# Designing a nanobody against the flagellar protein FliS

The target was FliS from Acidithiobacillus thiooxidans, a member of a family of bacterial chaperones for flagellin.

Target sequence: MHHTLKQSARDQSLDSIQETDFSLMQLGLEGVVAYLTRIQNALEHRDYVAKRVAVERAEQLVQHLLLHLGAETQKAVILRLDRLYRYLLLKLARCNMFNDMEALYGCEPIIADLRLEWAIVQGERRDEDVRFSRLIDFDDMLTG

Starting nanobody (VHH) sequence: EVQLVESGGGLVQAGGSLRLSCVASGIGYLMLTMAWYRQPPGNERDWVATIRFARPEYADSVKGRFTVSRDNAKNTLYLQMNSLEPEDTATYYCWDKSRKIWGQGTLVTVSS

Co-folded model of the target and the binder:
Amino acid sequence: MHHTLKQSARDQSLDSIQETDFSLMQLGLEGVVAYLTRIQNALEHRDYVAKRVAVERAEQLVQHLLLHLGAETQKAVILRLDRLYRYLLLKLARCNMFNDMEALYGCEPIIADLRLEWAIVQGERRDEDVRFSRLIDFDDMLTG
Amino acid sequence: EVQLVESGGGLVQAGGSLRLSCVASGIGYLMLTMAWYRQPPGNERDWVATIRFARPEYADSVKGRFTVSRDNAKNTLYLQMNSLEPEDTATYYCWDKSRKIWGQGTLVTVSS
């Protein structure tokens, strides 16, 4: 009992902190891409009920990812993640309201930058090393 | 570091089939817009197919014969090539549009 609990807690504190953050990001972003795929299919087939359902589920998933950022709001990388998730929600809302295929395609660079920012959070890259790889201009996020 | 590695190339007779794979490695890798290009001997790299979310698009020369697909759980992009012709002889590369990285390529040779 004591040995098993101590071994399990140590493994969780070292691997599960990194694995939980990575697994949460990877699973969540994979889920968003899966819903974007359903939205694209629904729009192409003019199935607006399926589109609405897929958009709403994607929005719920992004909102859950956004809520999990709150503990480290003072770091620049966390602020950029927060803004990227909110920009993604804006694009999804445009898809839903206007059946806007350009808004749907606009989600792709946002998701690419989310992966980049999470690599910084995980210590795989430094912020200054990825500066010119970013696709989204934060000054443009408020205007779309 | 993210790498793309193509495989499945080889020698095949005209009319035959091959399936190419492109495996992405790297922690946190997520495929978005992916493409296949090919470079015939002595020529420039030509676009073959793109997959964006659920939508594939194909060069006219391969429509109906080639199918692009992916398995996001395995981070693998596929190119199913049917009814191969000698003109399909080339080194085939996968391309990740968002990261702007190429694989090293896999050679396909189609003999008469």

The site on FliS was mostly helical, comprising V33, L36, T37, Q40, E44, L104, Y105, E108, P109, A112 and R115, with R125 and L135 in loops. Residues are numbered sequentially along each chain, without an antibody numbering scheme. All structures and all gains or losses in binding were computed, and none was checked by experiment.

Each candidate was made from the best design so far, called the parent, and compared with it. The first parent was the starting nanobody, which could not be placed reliably on FliS.

1. L30V/A54S, in CDR1 and CDR2 respectively, scored below the parent. It shortened a hydrophobic side chain in one loop and added a hydroxyl in the other. Neither design had a dependable binding geometry, so contacts could not explain the difference.

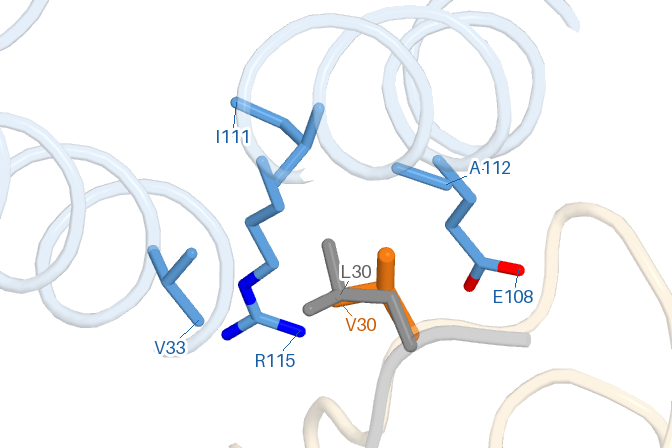
L30V is shown with the old binder laid onto the new pose, the old side chain in gray, the new one in orange, and target V33, E108, I111, A112 and R115 in blue. Only one of the repeated predictions is pictured each time, with dashes for its possible hydrogen bonds; the discussion ignores those that don't recur across predictions.

2. T33S, in CDR1, was predicted to weaken binding. Serine kept the hydroxyl of threonine and gave up its methyl group. The nanobody's position on FliS remained uncertain, leaving no contacts to interpret, and the starting design stayed the parent.

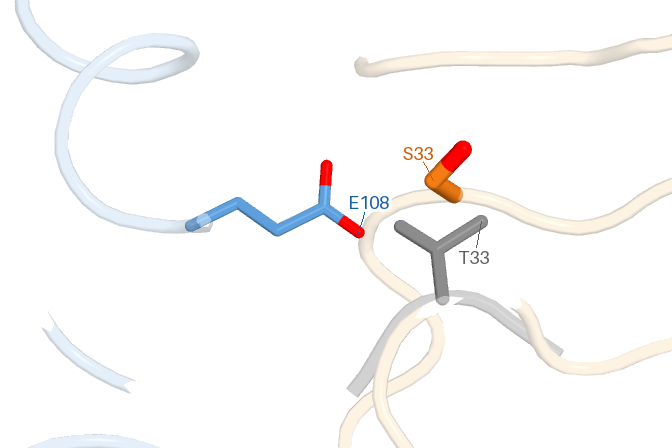
T33S is shown beside target E108.

3. M31P/T33S, both in CDR1, was predicted to strengthen binding and became the parent. The nanobody now had a credible placement, in which its S33 formed backbone and side-chain hydrogen bonds with target E108, while its P31 only grazed that glutamate. Since T33S alone had scored lower, the proline made the difference in this background, perhaps by stiffening the loop in a shape that presented the serine to FliS. Whether M31P would have helped by itself was not tested.

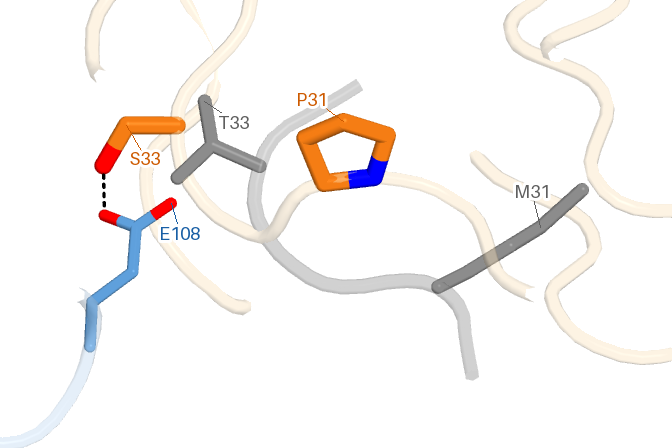
M31P and T33S are shown with target E108.

4. L30I, in CDR1, was inferior by the score and was dropped. Neither leucine nor isoleucine made a lasting contact with FliS here, so the contacts offered no explanation. Isoleucine branches closer to the backbone, which may have suited the loop less well.

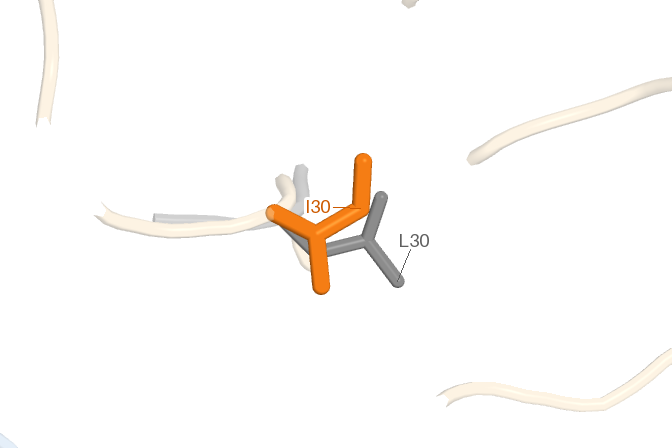
L30I is shown with no target residue near enough to draw.

5. R52F/R55S, in CDR2, scored far below the parent. Binder R52 had rested against target Y105 and made a backbone hydrogen bond to target Q40, while binder R55 had lain against target E44 and formed a salt bridge with it. Without these arginines, the complex could no longer be modelled reliably. Losing positive charge near an acidic residue was a plausible cause, although this candidate did not separate the mutations.

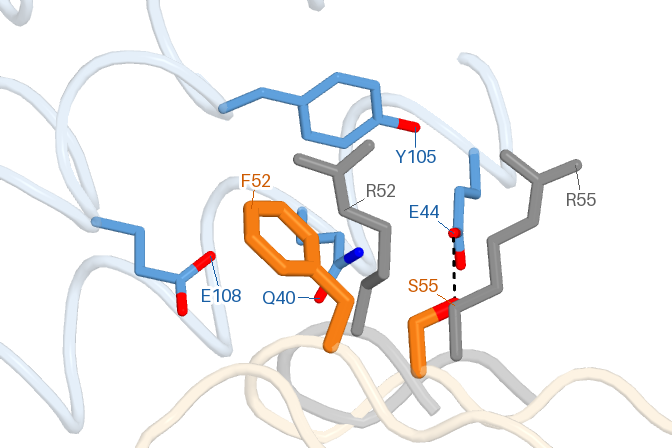
R52F and R55S are shown with target Q40, E44, Y105 and E108.

6. L32P, in CDR1, was predicted to be severely damaging. The parent's leucine had nestled against target V33 and E108 and made a backbone hydrogen bond to the latter, whereas the candidate had no settled placement. Proline lacks an amide hydrogen, restricts the backbone and has less reach than leucine, any of which could have disturbed that arrangement.

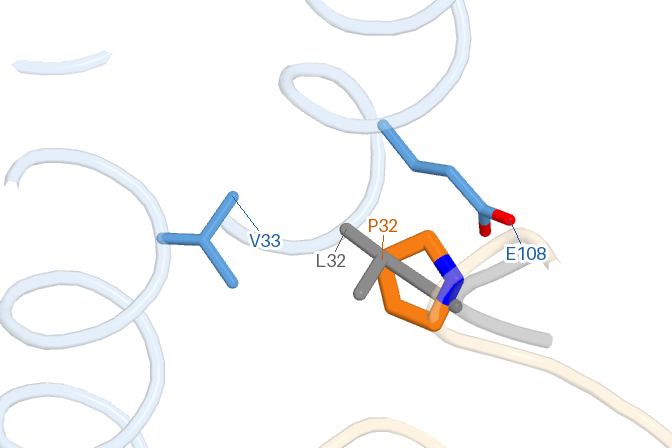
L32P is laid onto the parent's pose beside target V33 and E108.

7. L32P/S98N, in CDR1 and CDR3, was expected to be a much weaker binder. It altered both the leucine lying against target V33 and E108 and a serine that had hydrogen-bonded to E108, and no trustworthy complex emerged. L32P alone had already caused a large drop, so little could be concluded about the asparagine.

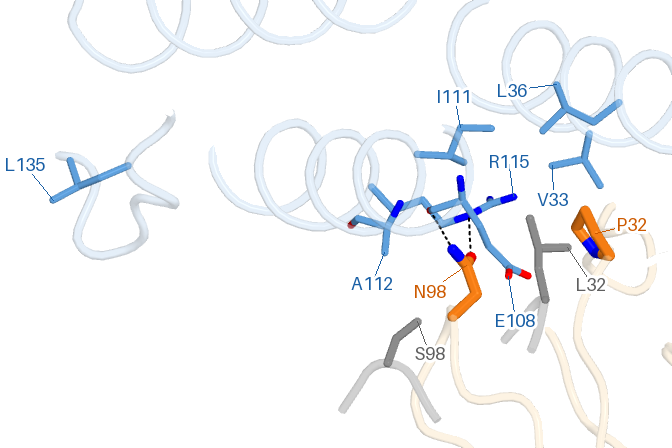
L32P and S98N are shown among target residues including V33, L36, E108 and L135.

8. K97Y, in CDR3, scored above the parent and was carried forward. Neither the lysine nor the tyrosine touched FliS consistently, and neighbouring binder S98 lost its hydrogen bond to target E108. The contacts therefore did not account for the gain. Replacing a flexible, charged side chain with an aromatic ring may have helped the nanobody's own loop structure.

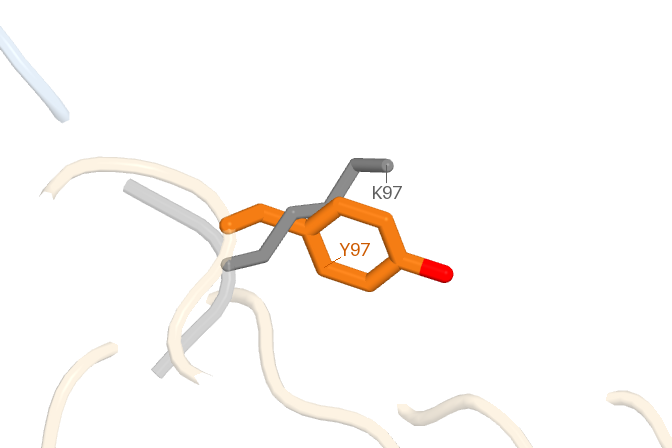
K97Y is shown with no target residue close enough to include.

9. R52H, in CDR2, was predicted to weaken binding greatly. The arginine's contact with target Y105 and backbone hydrogen bond to target Q40 gave way to an uncertain placement. Histidine is shorter and mostly neutral, so it probably could not lie along the tyrosine ring as a long, positively charged arginine can.

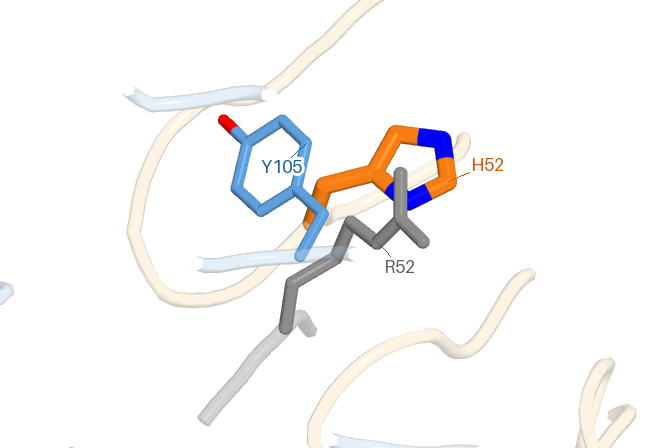
R52H is shown next to target Y105.

10. L32I, in CDR1, was far inferior by the score. Leucine had fitted against target V33 and E108, with a backbone hydrogen bond to E108, but its isomer left the binding geometry unresolved. Because size and hydrophobicity hardly changed, the result suggested that side-chain shape mattered here.

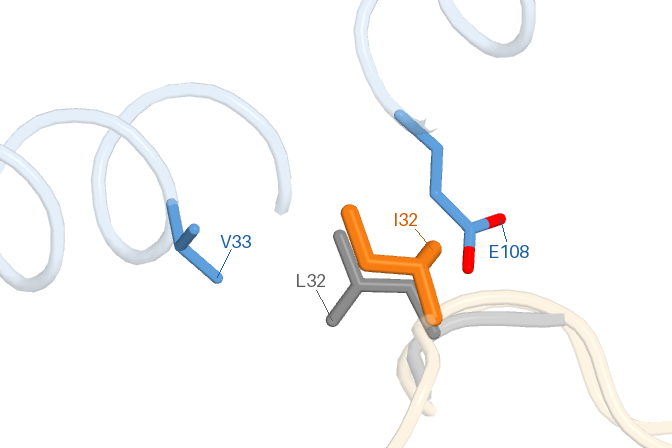
L32I is overlaid on the parent's pose with target V33 and E108.

11. R52Y, in CDR2, scored far below the parent. Where arginine had engaged target Q40 and Y105, tyrosine yielded no reliable complex. An aromatic ring might seem a natural partner for the target's tyrosine, but this result and R52H together suggested a need for arginine's charge, length or flexibility.

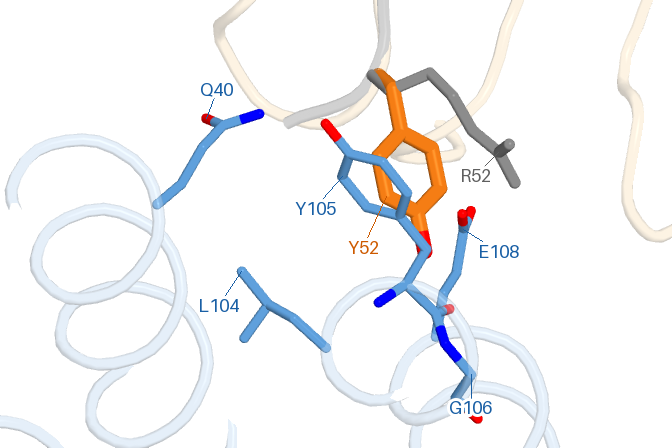
R52Y is laid onto the parent's pose near target Q40, L104, Y105 and E108.

12. A54H, in CDR2, was predicted to be highly damaging. Alanine had made a backbone hydrogen bond to target Q40, and with histidine the nanobody could not be positioned with confidence. Even a backbone bond needs room for close approach, which the bulky ring may have denied.

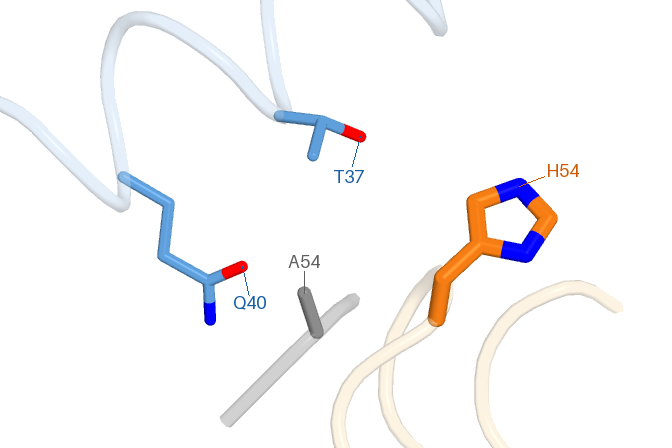
A54H is shown with target T37 and Q40.

13. S98R, in CDR3, was expected to be a far weaker binder. Serine had only brushed target E108 and L135 in this parent, yet arginine left the whole placement in doubt. A nearby glutamate did not ensure a benefit from positive charge, possibly because the long side chain had too little space.

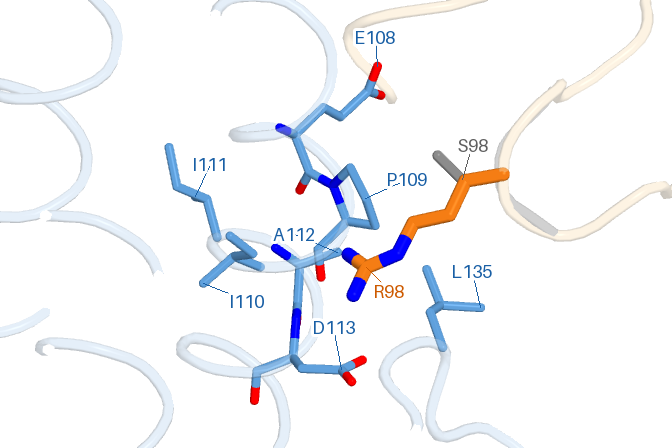
S98R is overlaid on the parent's pose among target residues including E108, P109, A112 and L135.

14. S33N, in CDR1, was predicted to weaken binding sharply. Serine had held target E108 through backbone and side-chain hydrogen bonds, while the candidate lacked a dependable binding mode. Asparagine can also donate hydrogen bonds, but its larger amide probably placed the donor at an unsuitable distance or angle.

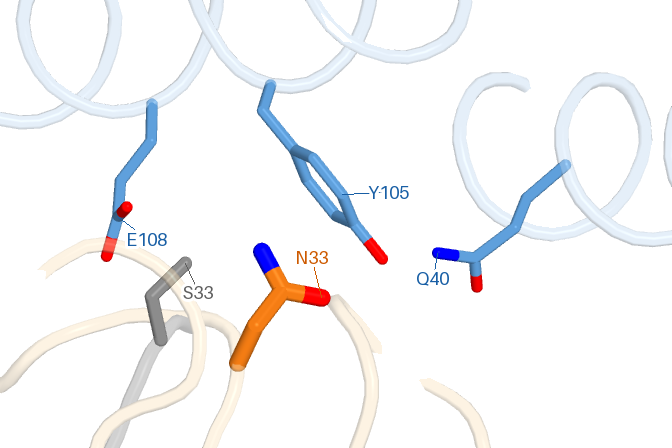
S33N is shown with target Q40, Y105 and E108.

15. P56I, in CDR2, was superior by the score and became the parent. This position had no persistent contact with FliS before or after, but nearby binder F53 gained packing against target E108. The benefit was probably indirect, with removal of the rigid proline allowing the loop to adjust.

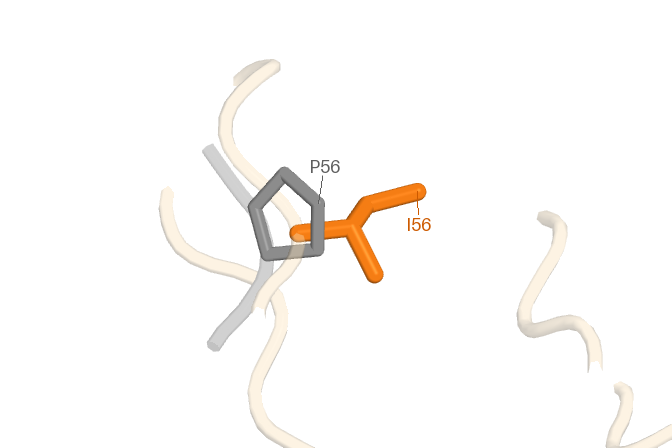
P56I is shown with no target residue within drawing range.

16. G26A/P31I, both in CDR1, scored below the parent. Alanine lost the glycine's backbone hydrogen bond to target R125, while isoleucine, like proline, only skimmed target E108. Contacts shifted along the loop: binder Y29 left target A112 and R115, binder L30 settled against target I111 and R115, and binder G28 gained a backbone hydrogen bond to that arginine. The new contacts apparently did not repay the losses, and neither mutation could be blamed separately.

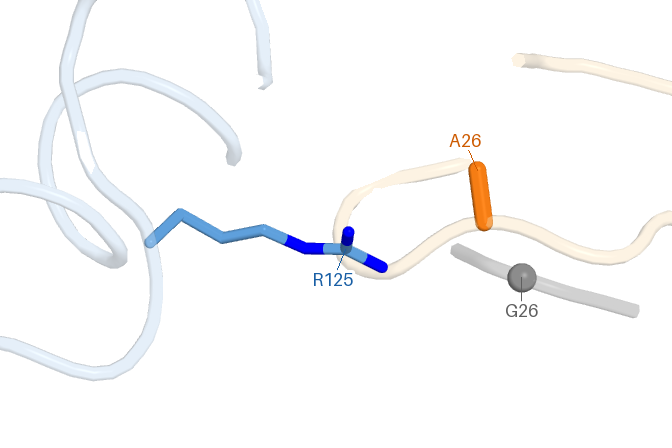
G26A is shown beside target R125.

17. G26D/R55N, in CDR1 and CDR2, was far inferior by the score. Aspartate lost the glycine's backbone hydrogen bond to target R125. Binder R55 had provided packing and a salt bridge with target E44, plus a backbone hydrogen bond to target Q40, whereas asparagine offered only a hydrogen bond to E44. Binder R99 also lost contact with target L135. Trading a charge pair for a neutral bond probably contributed, though its share was not isolated.

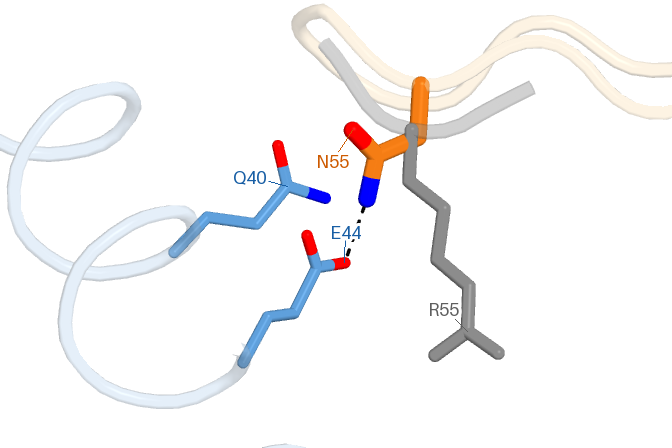
R55N is shown with target Q40 and E44.

18. R55I, in CDR2, was predicted to be severely damaging, so the parent was retained. The arginine had engaged target Q40 and E44, and without it no convincing placement remained. Isoleucine is shorter and cannot form a salt bridge, so this single mutation supported the inference that the position needed a long, positive side chain.

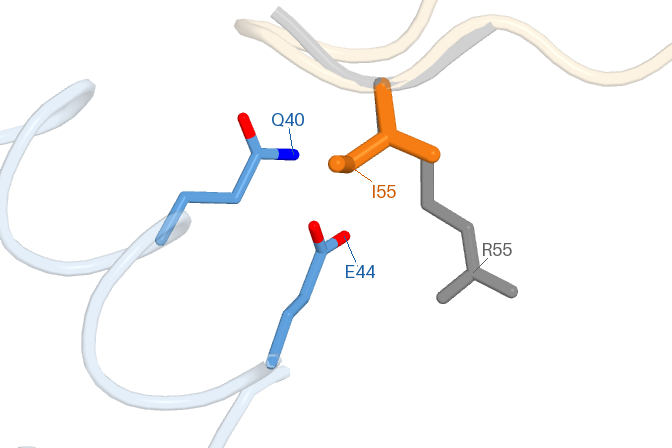
R55I is laid onto the parent's pose beside target Q40 and E44.

The best design overall was candidate 15, which carried M31P/T33S/P56I/K97Y. It scored far above the starting nanobody, and its interface was predicted with confidence.

Final sequence: EVQLVESGGGLVQAGGSLRLSCVASGIGYLPLSMAWYRQPPGNERDWVATIRFARIEYADSVKGRFTVSRDNAKNTLYLQMNSLEPEDTATYYCWDYSRKIWGQGTLVTVSS

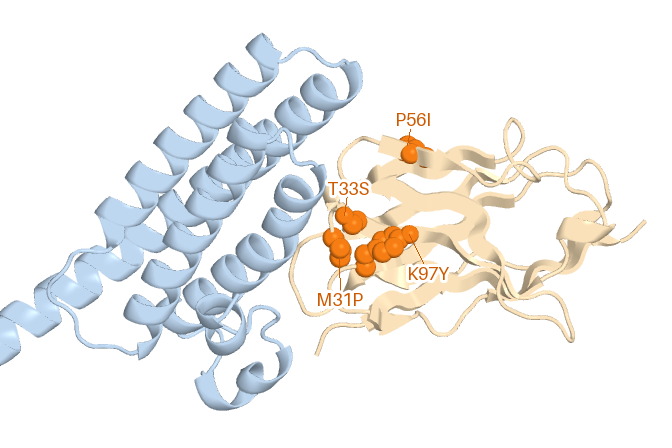
The whole final complex is shown with FliS in pale blue, the nanobody in pale orange and the side chains that differ from the start as orange spheres.

The predictions favored an interface carried mainly by CDR1 and CDR2. In CDR1, they preferred leucine at 32, against target V33 and E108, and a small serine at 33, hydrogen-bonded to E108 and accompanied by proline at binder position 31. In CDR2, they preferred arginine at 52 against target Y105, a small alanine at 54, and arginine at 55 paired with target E44, each also making a backbone hydrogen bond to target Q40. Isoleucine at binder position 56 and tyrosine at 97 were predicted to be advantageous without lasting contacts of their own.

Binder F53 lay among target L36, Q40, L104, Y105 and E108, binder Y29 against target A112 and R115, and binder R99 against target L135, but alternatives there were untested. Binder G26 bonded to target R125 and was replaced only in double mutants, both of which lost that bond.

The predictions argued against proline or isoleucine at binder position 32, larger side chains at 33, 54 and 98, aromatic rings at 52, and neutral residues at 55. Overall, they favored a binder that brought closely fitting side chains and backbone hydrogen bonds to target E108 and Q40, with long, positive side chains reaching target Y105 and E44.